# Antibody mutations at the RBBP6 DWNN interface

The target was the DWNN domain of the mouse E3 ubiquitin-protein ligase RBBP6.

Target sequence: VHYKFSSKLNYDTVTFDGLHISLCDLKKQIMGREKLKAADSDLQITNAQTKEEYTDDNALIPKNSSVIVRRIP

Starting Fv, with heavy (HC) and light (LC) chains each numbered sequentially: VH: EVQLVQSGAEVKKPGESLKISCKGSGYDSRSDIIGWVRQMPGKGLEWMGMIIIYVGDTRYSPSFQGQVTISADKSITTAYLQWSSLKASDTAMYYCAREVNIDGSSVLDPWGQGTLVTVSS VL: DIVMTQTPLSSPVTLGQPASISCRSSQSLLTSKGFNFLSWLQQRPGQPPRLLIYKASDRFSGVPDRFSGSGAGTDFTLKISRVEAEDVGVYYCMQSWDFPVTFGGGTKVEIK

Modelled complex:
Amino acid sequence: VHYKFSSKLNYDTVTFDGLHISLCDLKKQIMGREKLKAADSDLQITNAQTKEEYTDDNALIPKNSSVIVRRIP
Amino acid sequence: EVQLVQSGAEVKKPGESLKISCKGSGYDSRSDIIGWVRQMPGKGLEWMGMIIIYVGDTRYSPSFQGQVTISADKSITTAYLQWSSLKASDTAMYYCAREVNIDGSSVLDPWGQGTLVTVSS
Amino acid sequence: DIVMTQTPLSSPVTLGQPASISCRSSQSLLTSKGFNFLSWLQQRPGQPPRLLIYKASDRFSGVPDRFSGSGAGTDFTLKISRVEAEDVGVYYCMQSWDFPVTFGGGTKVEIK
Repeated sequence: VHYKFSSKLNYDTVTFDGLHISLCDLKKQIMGREKLKAADSDLQITNAQTKEEYTDDNALIPKNSSVIVRRIP
Repeated sequence: EVQLVQSGAEVKKPGESLKISCKGSGYDSRSDIIGWVRQMPGKGLEWMGMIIIYVGDTRYSPSFQGQVTISADKSITTAYLQWSSLKASDTAMYYCAREVNIDGSSVLDPWGQGTLVTVSS
Repeated sequence: DIVMTQTPLSSPVTLGQPASISCRSSQSLLTSKGFNFLSWLQQRPGQPPRLLIYKASDRFSGVPDRFSGSGAGTDFTLKISRVEAEDVGVYYCMQSWDFPVTFGGGTKVEIK
């Protein structure tokens, strides 16, 4: 999954084995990579192509998706 | 319980268009990924592609890219598989299946009952 | 694309005897977390496929314990310890390592 914070210029990449990653696990990996604590923040994840938001923690995001990330206090 | 109900059998002629459907029911349909699988008569299974119902994003097998269109109507939790111009070689059973994770592994469960498409002159 | 190769193509068995089905992948299905992205499906005559085994060896809910999966990496086996009449059908291995999802060619299990 290629992700970009709306305030940043460049995409970073979360990699995983298999076809999909859960929204919950994607958020955990992005927070870990960006050194954010779950107690202090949540993330809003939007599909970059369709502009639809992933809202269910169990939602599956396919390999090689692009998403826009927004930090929510 | 999650169920996938597919549209009924189709008999078509070459050159005709067709759109078949897969309607989901059950909990958490907003996270559903629906895959389409072809089974030619007497042959094995071929994954054609998938769609995320609520988000609209798709993936296609290279063998089917440009050959079919996968779409969805999220308001009725329905995925579609369509051809603009059918060929006799499109005669097959077409299944939809939900792509889910179980204990970190992606699997296909449940499956729809299948839609038999027969294309003959 | 990951190629999945099944043997045998047909497995006629005597009722109550074991059956064994092999599946080989063109690349390793072993994850960095130590499990394998391999599933086994059963397709009874006139029915859609159903999930039997995932992660190479884990039985799906409601699957009898006479079905067992083993193997890792590129070589996998499905065993039926004592074949029953209801086990007649075609069995497929499936990899979920990468898109496109691919299946083995199938193994027909039948009573002789």

All structures and outcomes here came from computational prediction, and none was measured.

## The LC loops and target D17

Trial 1, LC W97M in CDR-L3, ranked about level with the starting design, which remained the reference, the best design so far. Methionine kept tryptophan's packing against target D17 and its hydrogen bonds to target G18 and K63. Those bonds used the binder's backbone, which may explain why the ring was dispensable.

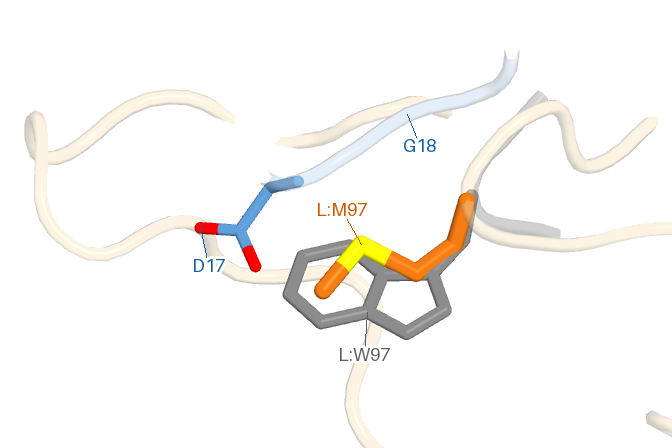
LC W97M beside target D17 and G18, with the old side chain gray, the new one orange and target residues blue. In every panel, a dashed line is a polar contact in that particular model; some don't hold up in repeat predictions, and the text doesn't count them.

Trial 2, LC T31Y in CDR-L1, was predicted to diminish binding slightly. Both residues lay against target D17, but neighboring LC S32 lost a hydrogen bond to that aspartate. The bulky ring may have fitted this polar spot less well.

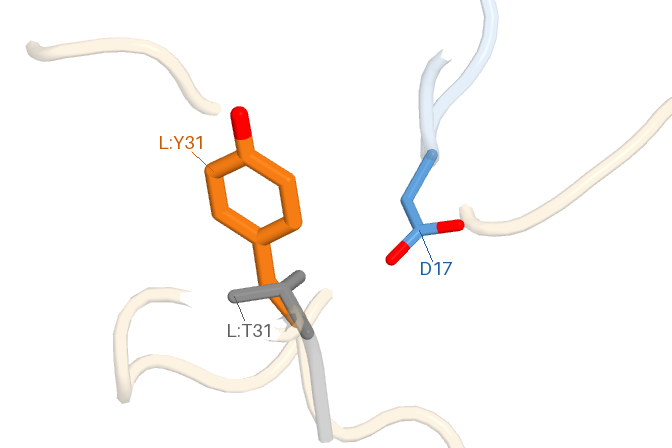
LC T31Y beside target D17.

Trial 3 combined HC V55R+D57Y+R59Q with LC T31R, and predicted affinity decreased sharply. In the reference's CDR-H2, V55 packed against target N47, E52 and Y54, D57 hydrogen-bonded to target N47, and R59 reached target P62, K63 and S65. The mutant could not be placed reliably, so its contacts were unknown, and no single mutation could be blamed.

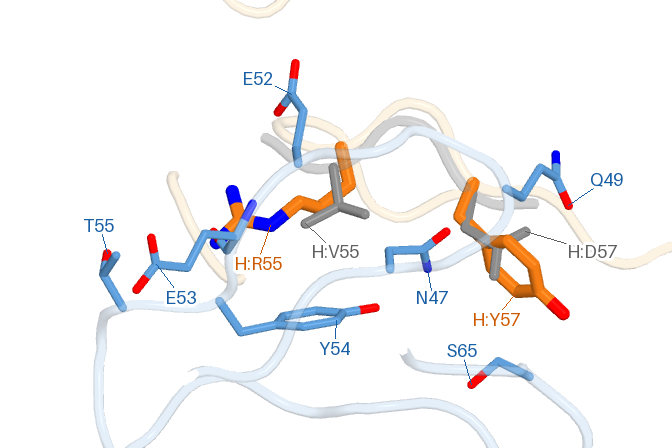
HC V55R+D57Y with target N47, Q49, E52, Y54 and S65.

In trial 4, LC T31N had a slightly positive predicted effect and became the reference. Asparagine kept the packing on target D17 and added a hydrogen bond to it, while LC S32 lost its own. HC N101 and S106 also gained bonds to the backbone of target H20 and L19, respectively, so the benefit may not have been purely local.

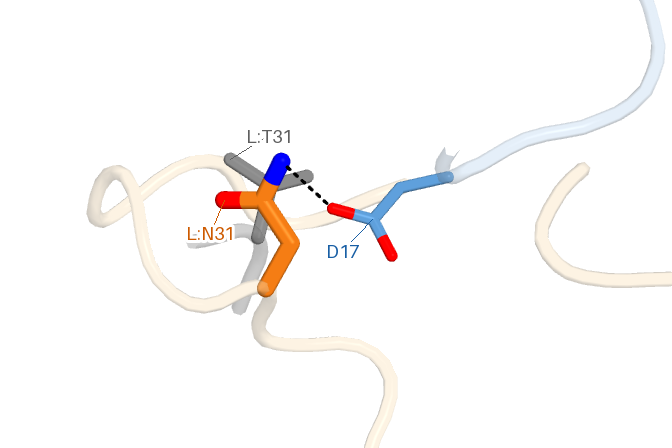
LC T31N beside target D17.

## The CDR3 loops around target G18, L19 and H20

Trial 5, LC S96N in CDR-L3, left predicted affinity about the same and was not kept. Either side chain rested on target L19. Nearby, HC N101 lost its hydrogen bonds to target H20 while HC S106 gained a bond there.

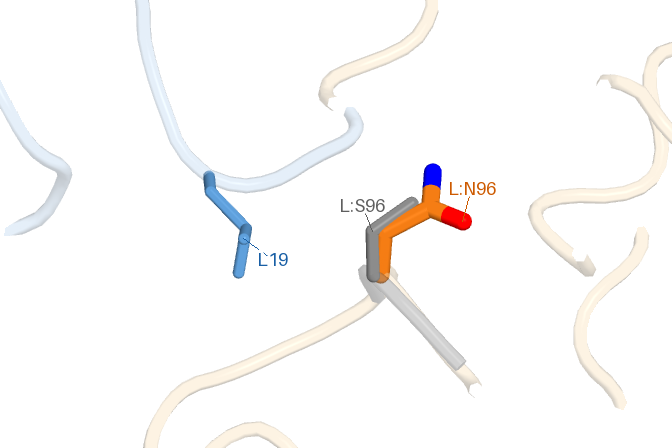
LC S96N beside target L19.

Trial 6 repeated LC W97M on the newer reference, with a neutral predicted effect. Methionine preserved the contacts with target D17 and K63 and regained the backbone bond to G18, while CDR-H3 lost bonds to target L19 and H20. The reference was unchanged.

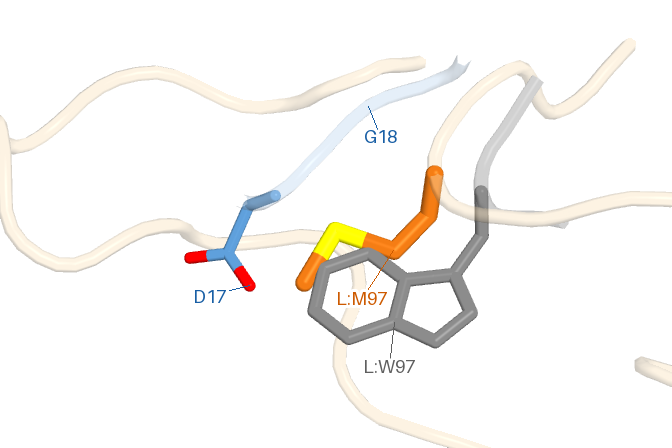
LC W97M with target D17 and G18.

Trial 7, HC S106L in CDR-H3, ranked far worse. Serine had packed against target L19 and hydrogen-bonded to its backbone. Leucine touched both L19 and H20 but had no hydroxyl for that bond, and HC I33 and E99 lost their contacts with target H20. The larger side chain probably disrupted a closely fitted polar network.

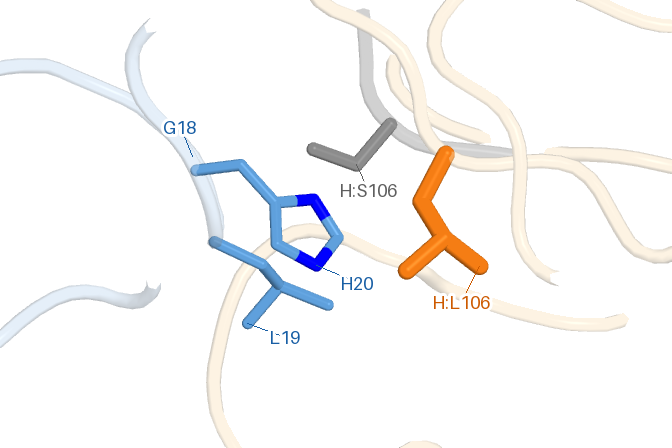
HC S106L among target G18, L19 and H20.

For trial 8, HC I52D+N101Y with LC N31T+W97F, the predicted effect was strongly negative. The old HC residues had contacted target P62, H20 and L60, and the LC pair target D17 and K63, but no trustworthy arrangement emerged for the mutant. Placing a charge against the nonpolar ring of target P62 was one plausible cost, though it was never tested alone.

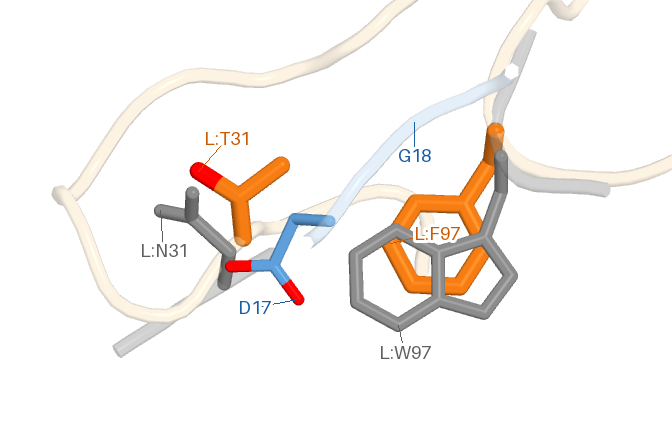
LC N31T+W97F beside target D17 and G18.

## CDR-H2 and the surrounding loops

Trial 9, HC G56N, made no appreciable difference to the ranking and was dropped. Like glycine, asparagine only grazed target T50. Contacts elsewhere were both gained and lost, apparently without net benefit.

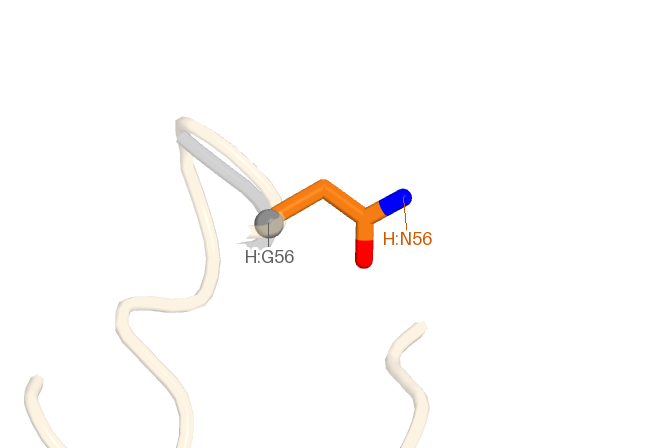
HC G56N, with no target residue near enough to be drawn.

Trial 10, HC D57F, was predicted to boost binding and became the reference. Aspartate's hydrogen bond to target N47 gave way to packing across target N47, Q49, P62 and S65, although HC M50, V55 and R59 each lost some contact there. An aromatic ring can lie against proline and the flat faces of amides, so this patch probably suited broad coverage better than a small charged group.

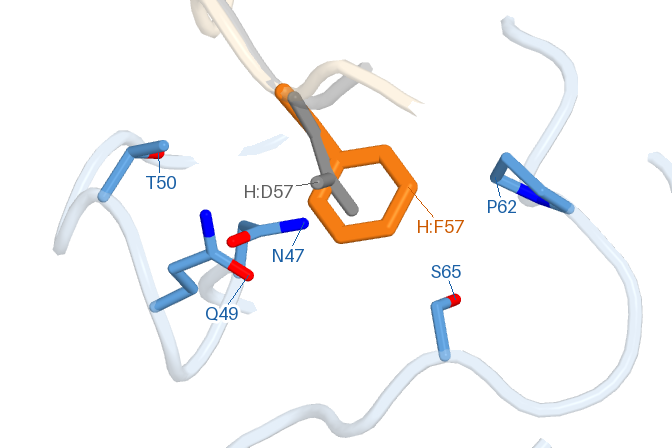
HC D57F among target N47, Q49, T50, P62 and S65.

Trial 11, HC R30K+V100G with LC N31T, ranked about the same and was not carried forward. HC K30 made a backbone hydrogen bond to target D56, where arginine had no stable contact, and HC position 100 still only brushed target L60. LC T31 lacked asparagine's bond to target D17, but the LC S32 backbone gained one, perhaps compensating.

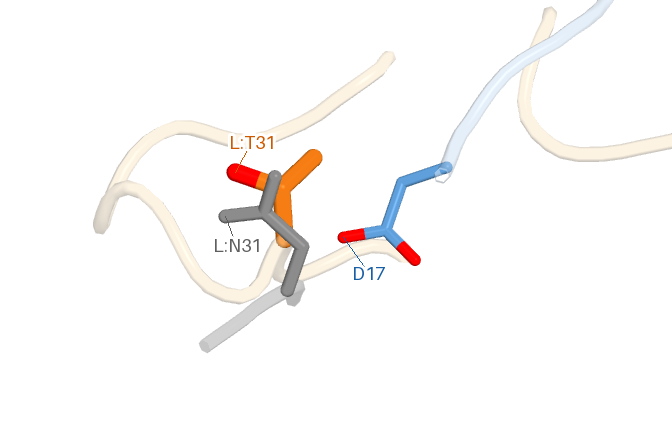
LC N31T beside target D17.

With HC I33V+I52V and LC S32T+W97M in trial 12, predicted affinity increased slightly, and all four entered the reference. The shorter HC V33 kept target L60 but lost H20, while HC V52 kept target P62 but lost Y54. LC position 32 remained marginal to target D17, and LC M97 added the backbone bond to target G18. Elsewhere, LC D98 gained a salt bridge to target K63, HC M50 returned to target P62, and LC N31 lost its bond to target D17. Smaller side chains may have let the loops settle differently, but no mutation could take individual credit.

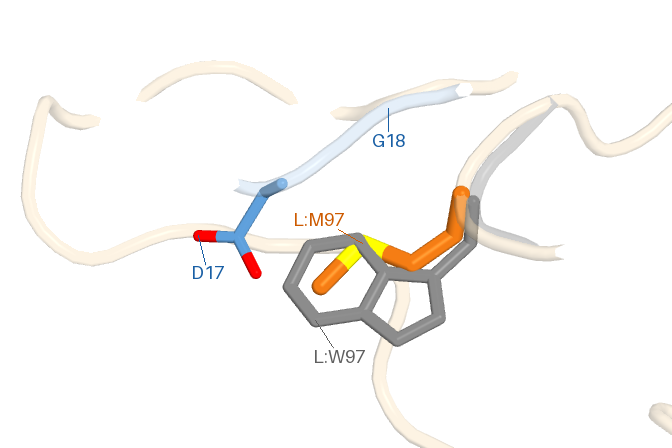
LC W97M next to target D17 and G18.

## The rim near target L60, D17 and D56

Trial 13 tested HC V100G alone, and the ranking hardly moved. Valine had skimmed target L60, and glycine came only marginally close to L60 and H20. This CDR-H3 side chain seemed to contribute little, and valine stayed.

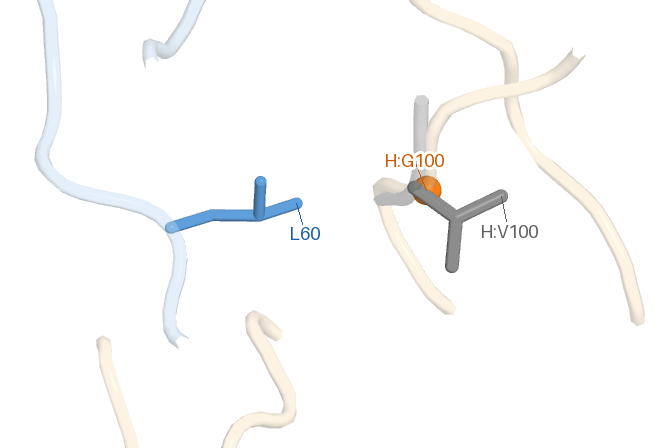
HC V100G near target L60.

The predicted effect of trial 14, HC N101L, was neutral, so the reference stood. A hydrogen bond to the backbone of target H20 was exchanged for packing against target L60, suggesting that polar and hydrophobic contacts were worth about the same here.

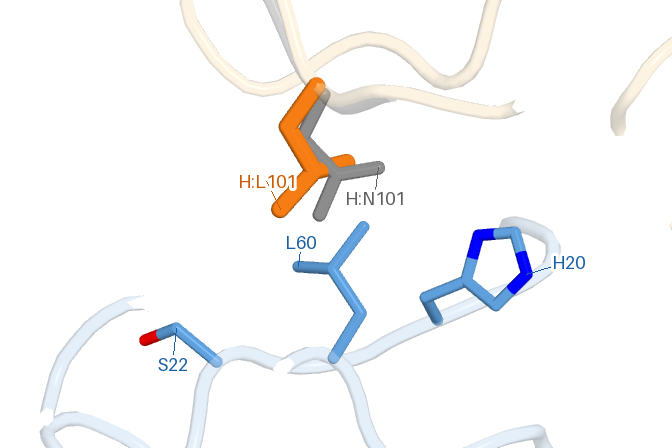
HC N101L with target H20, S22 and L60.

Trial 15 joined HC Y54H+N101L to LC N31T+F99W and left predicted affinity essentially unchanged. HC H54 bonded to the backbone of target E53, where tyrosine had only grazed E52, and HC L101 again met target L60. LC T31 stayed against target D17, but LC W99 gave up phenylalanine's packing on target L19 and K63. Gains and losses may have cancelled, and none of these mutations was kept.

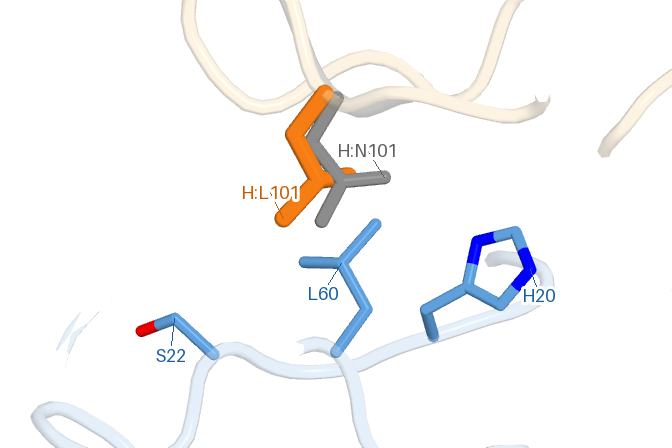
HC N101L near target H20, S22 and L60.

Trial 16, LC N31T alone, ranked alongside the reference without replacing it. Both residues packed against target D17. Asparagine had already lost its hydrogen bond there in trial 12, which may explain why reverting it cost nothing evident.

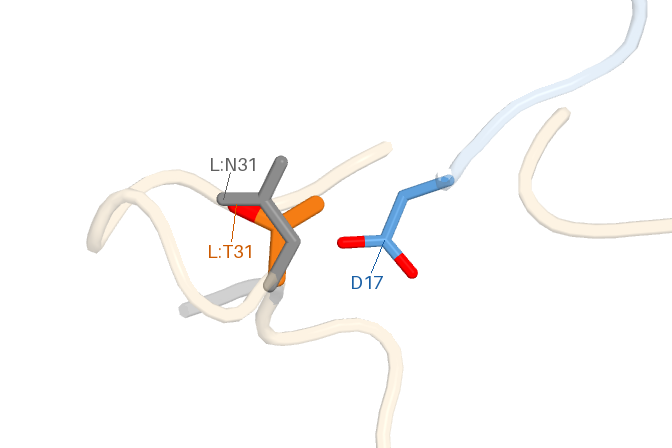
LC N31T next to target D17.

Trial 17, HC R30K+D32L with LC N36S, was predicted to boost binding and became the reference. In CDR-H1, K30 packed against target D56, whereas arginine had made no lasting contact. Neither HC position 32 nor LC position 36 touched the target steadily before or after, though the LC T32 backbone gained a bond to target D17. Lysine suits an acidic neighbor, but HC R30K had also been part of the neutral trial 11, so the contacts did not fully explain the gain.

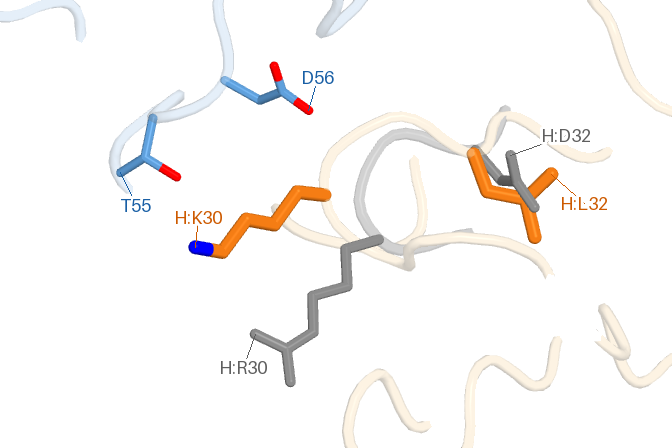
HC R30K+D32L near target T55 and D56.

## The interface as a whole

The design from trial 17 was the best overall and ranked far better than the start, with a confidently predicted interface. It carried HC R30K+D32L+I33V+I52V+D57F and LC T31N+S32T+N36S+W97M.

Final sequence: VH: EVQLVQSGAEVKKPGESLKISCKGSGYDSKSLVIGWVRQMPGKGLEWMGMIVIYVGFTRYSPSFQGQVTISADKSITTAYLQWSSLKASDTAMYYCAREVNIDGSSVLDPWGQGTLVTVSS VL: DIVMTQTPLSSPVTLGQPASISCRSSQSLLNTKGFSFLSWLQQRPGQPPRLLIYKASDRFSGVPDRFSGSGAGTDFTLKISRVEAEDVGVYYCMQSMDFPVTFGGGTKVEIK

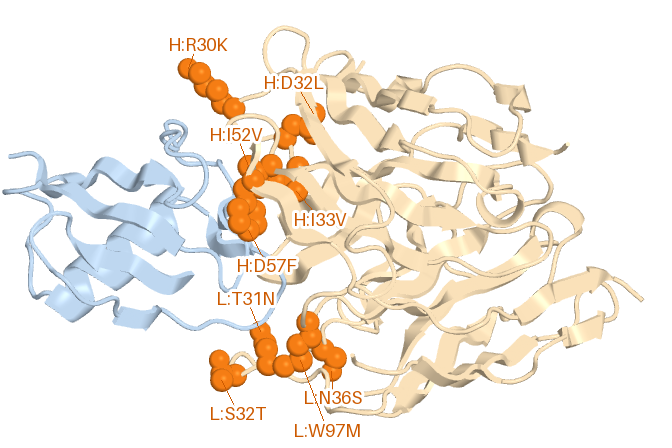
The final complex, with the target pale blue, the binder pale orange and side chains that differ from the start as orange spheres.

The predictions favored phenylalanine at HC 57, spread over target N47, Q49, P62 and S65, which gave the clearest gain from a lone mutation. Hydrophobic residues surrounded it, with HC M50 and V52 on target P62 and HC V55 on target N47, E52 and Y54. They also favored the small, polar serine at HC 106, bonded to the backbone of target L19, alongside HC E99 bonded to target H20.

LC F37, S96, F99 and V101 covered the target loop from D17 to L19. Salt bridges linked LC D98 to target K63 and HC K74 to target E52, though neither was tested by mutation. The predictions tolerated methionine or tryptophan at LC 97, asparagine or threonine at LC 31, glycine at HC 100 and leucine at HC 101.

They disfavored leucine's bulk at HC 106 and, mildly, tyrosine at LC 31. They also went strongly against both combinations that put a charge at hydrophobic HC 52 or 55, although the charges were never isolated as the cause.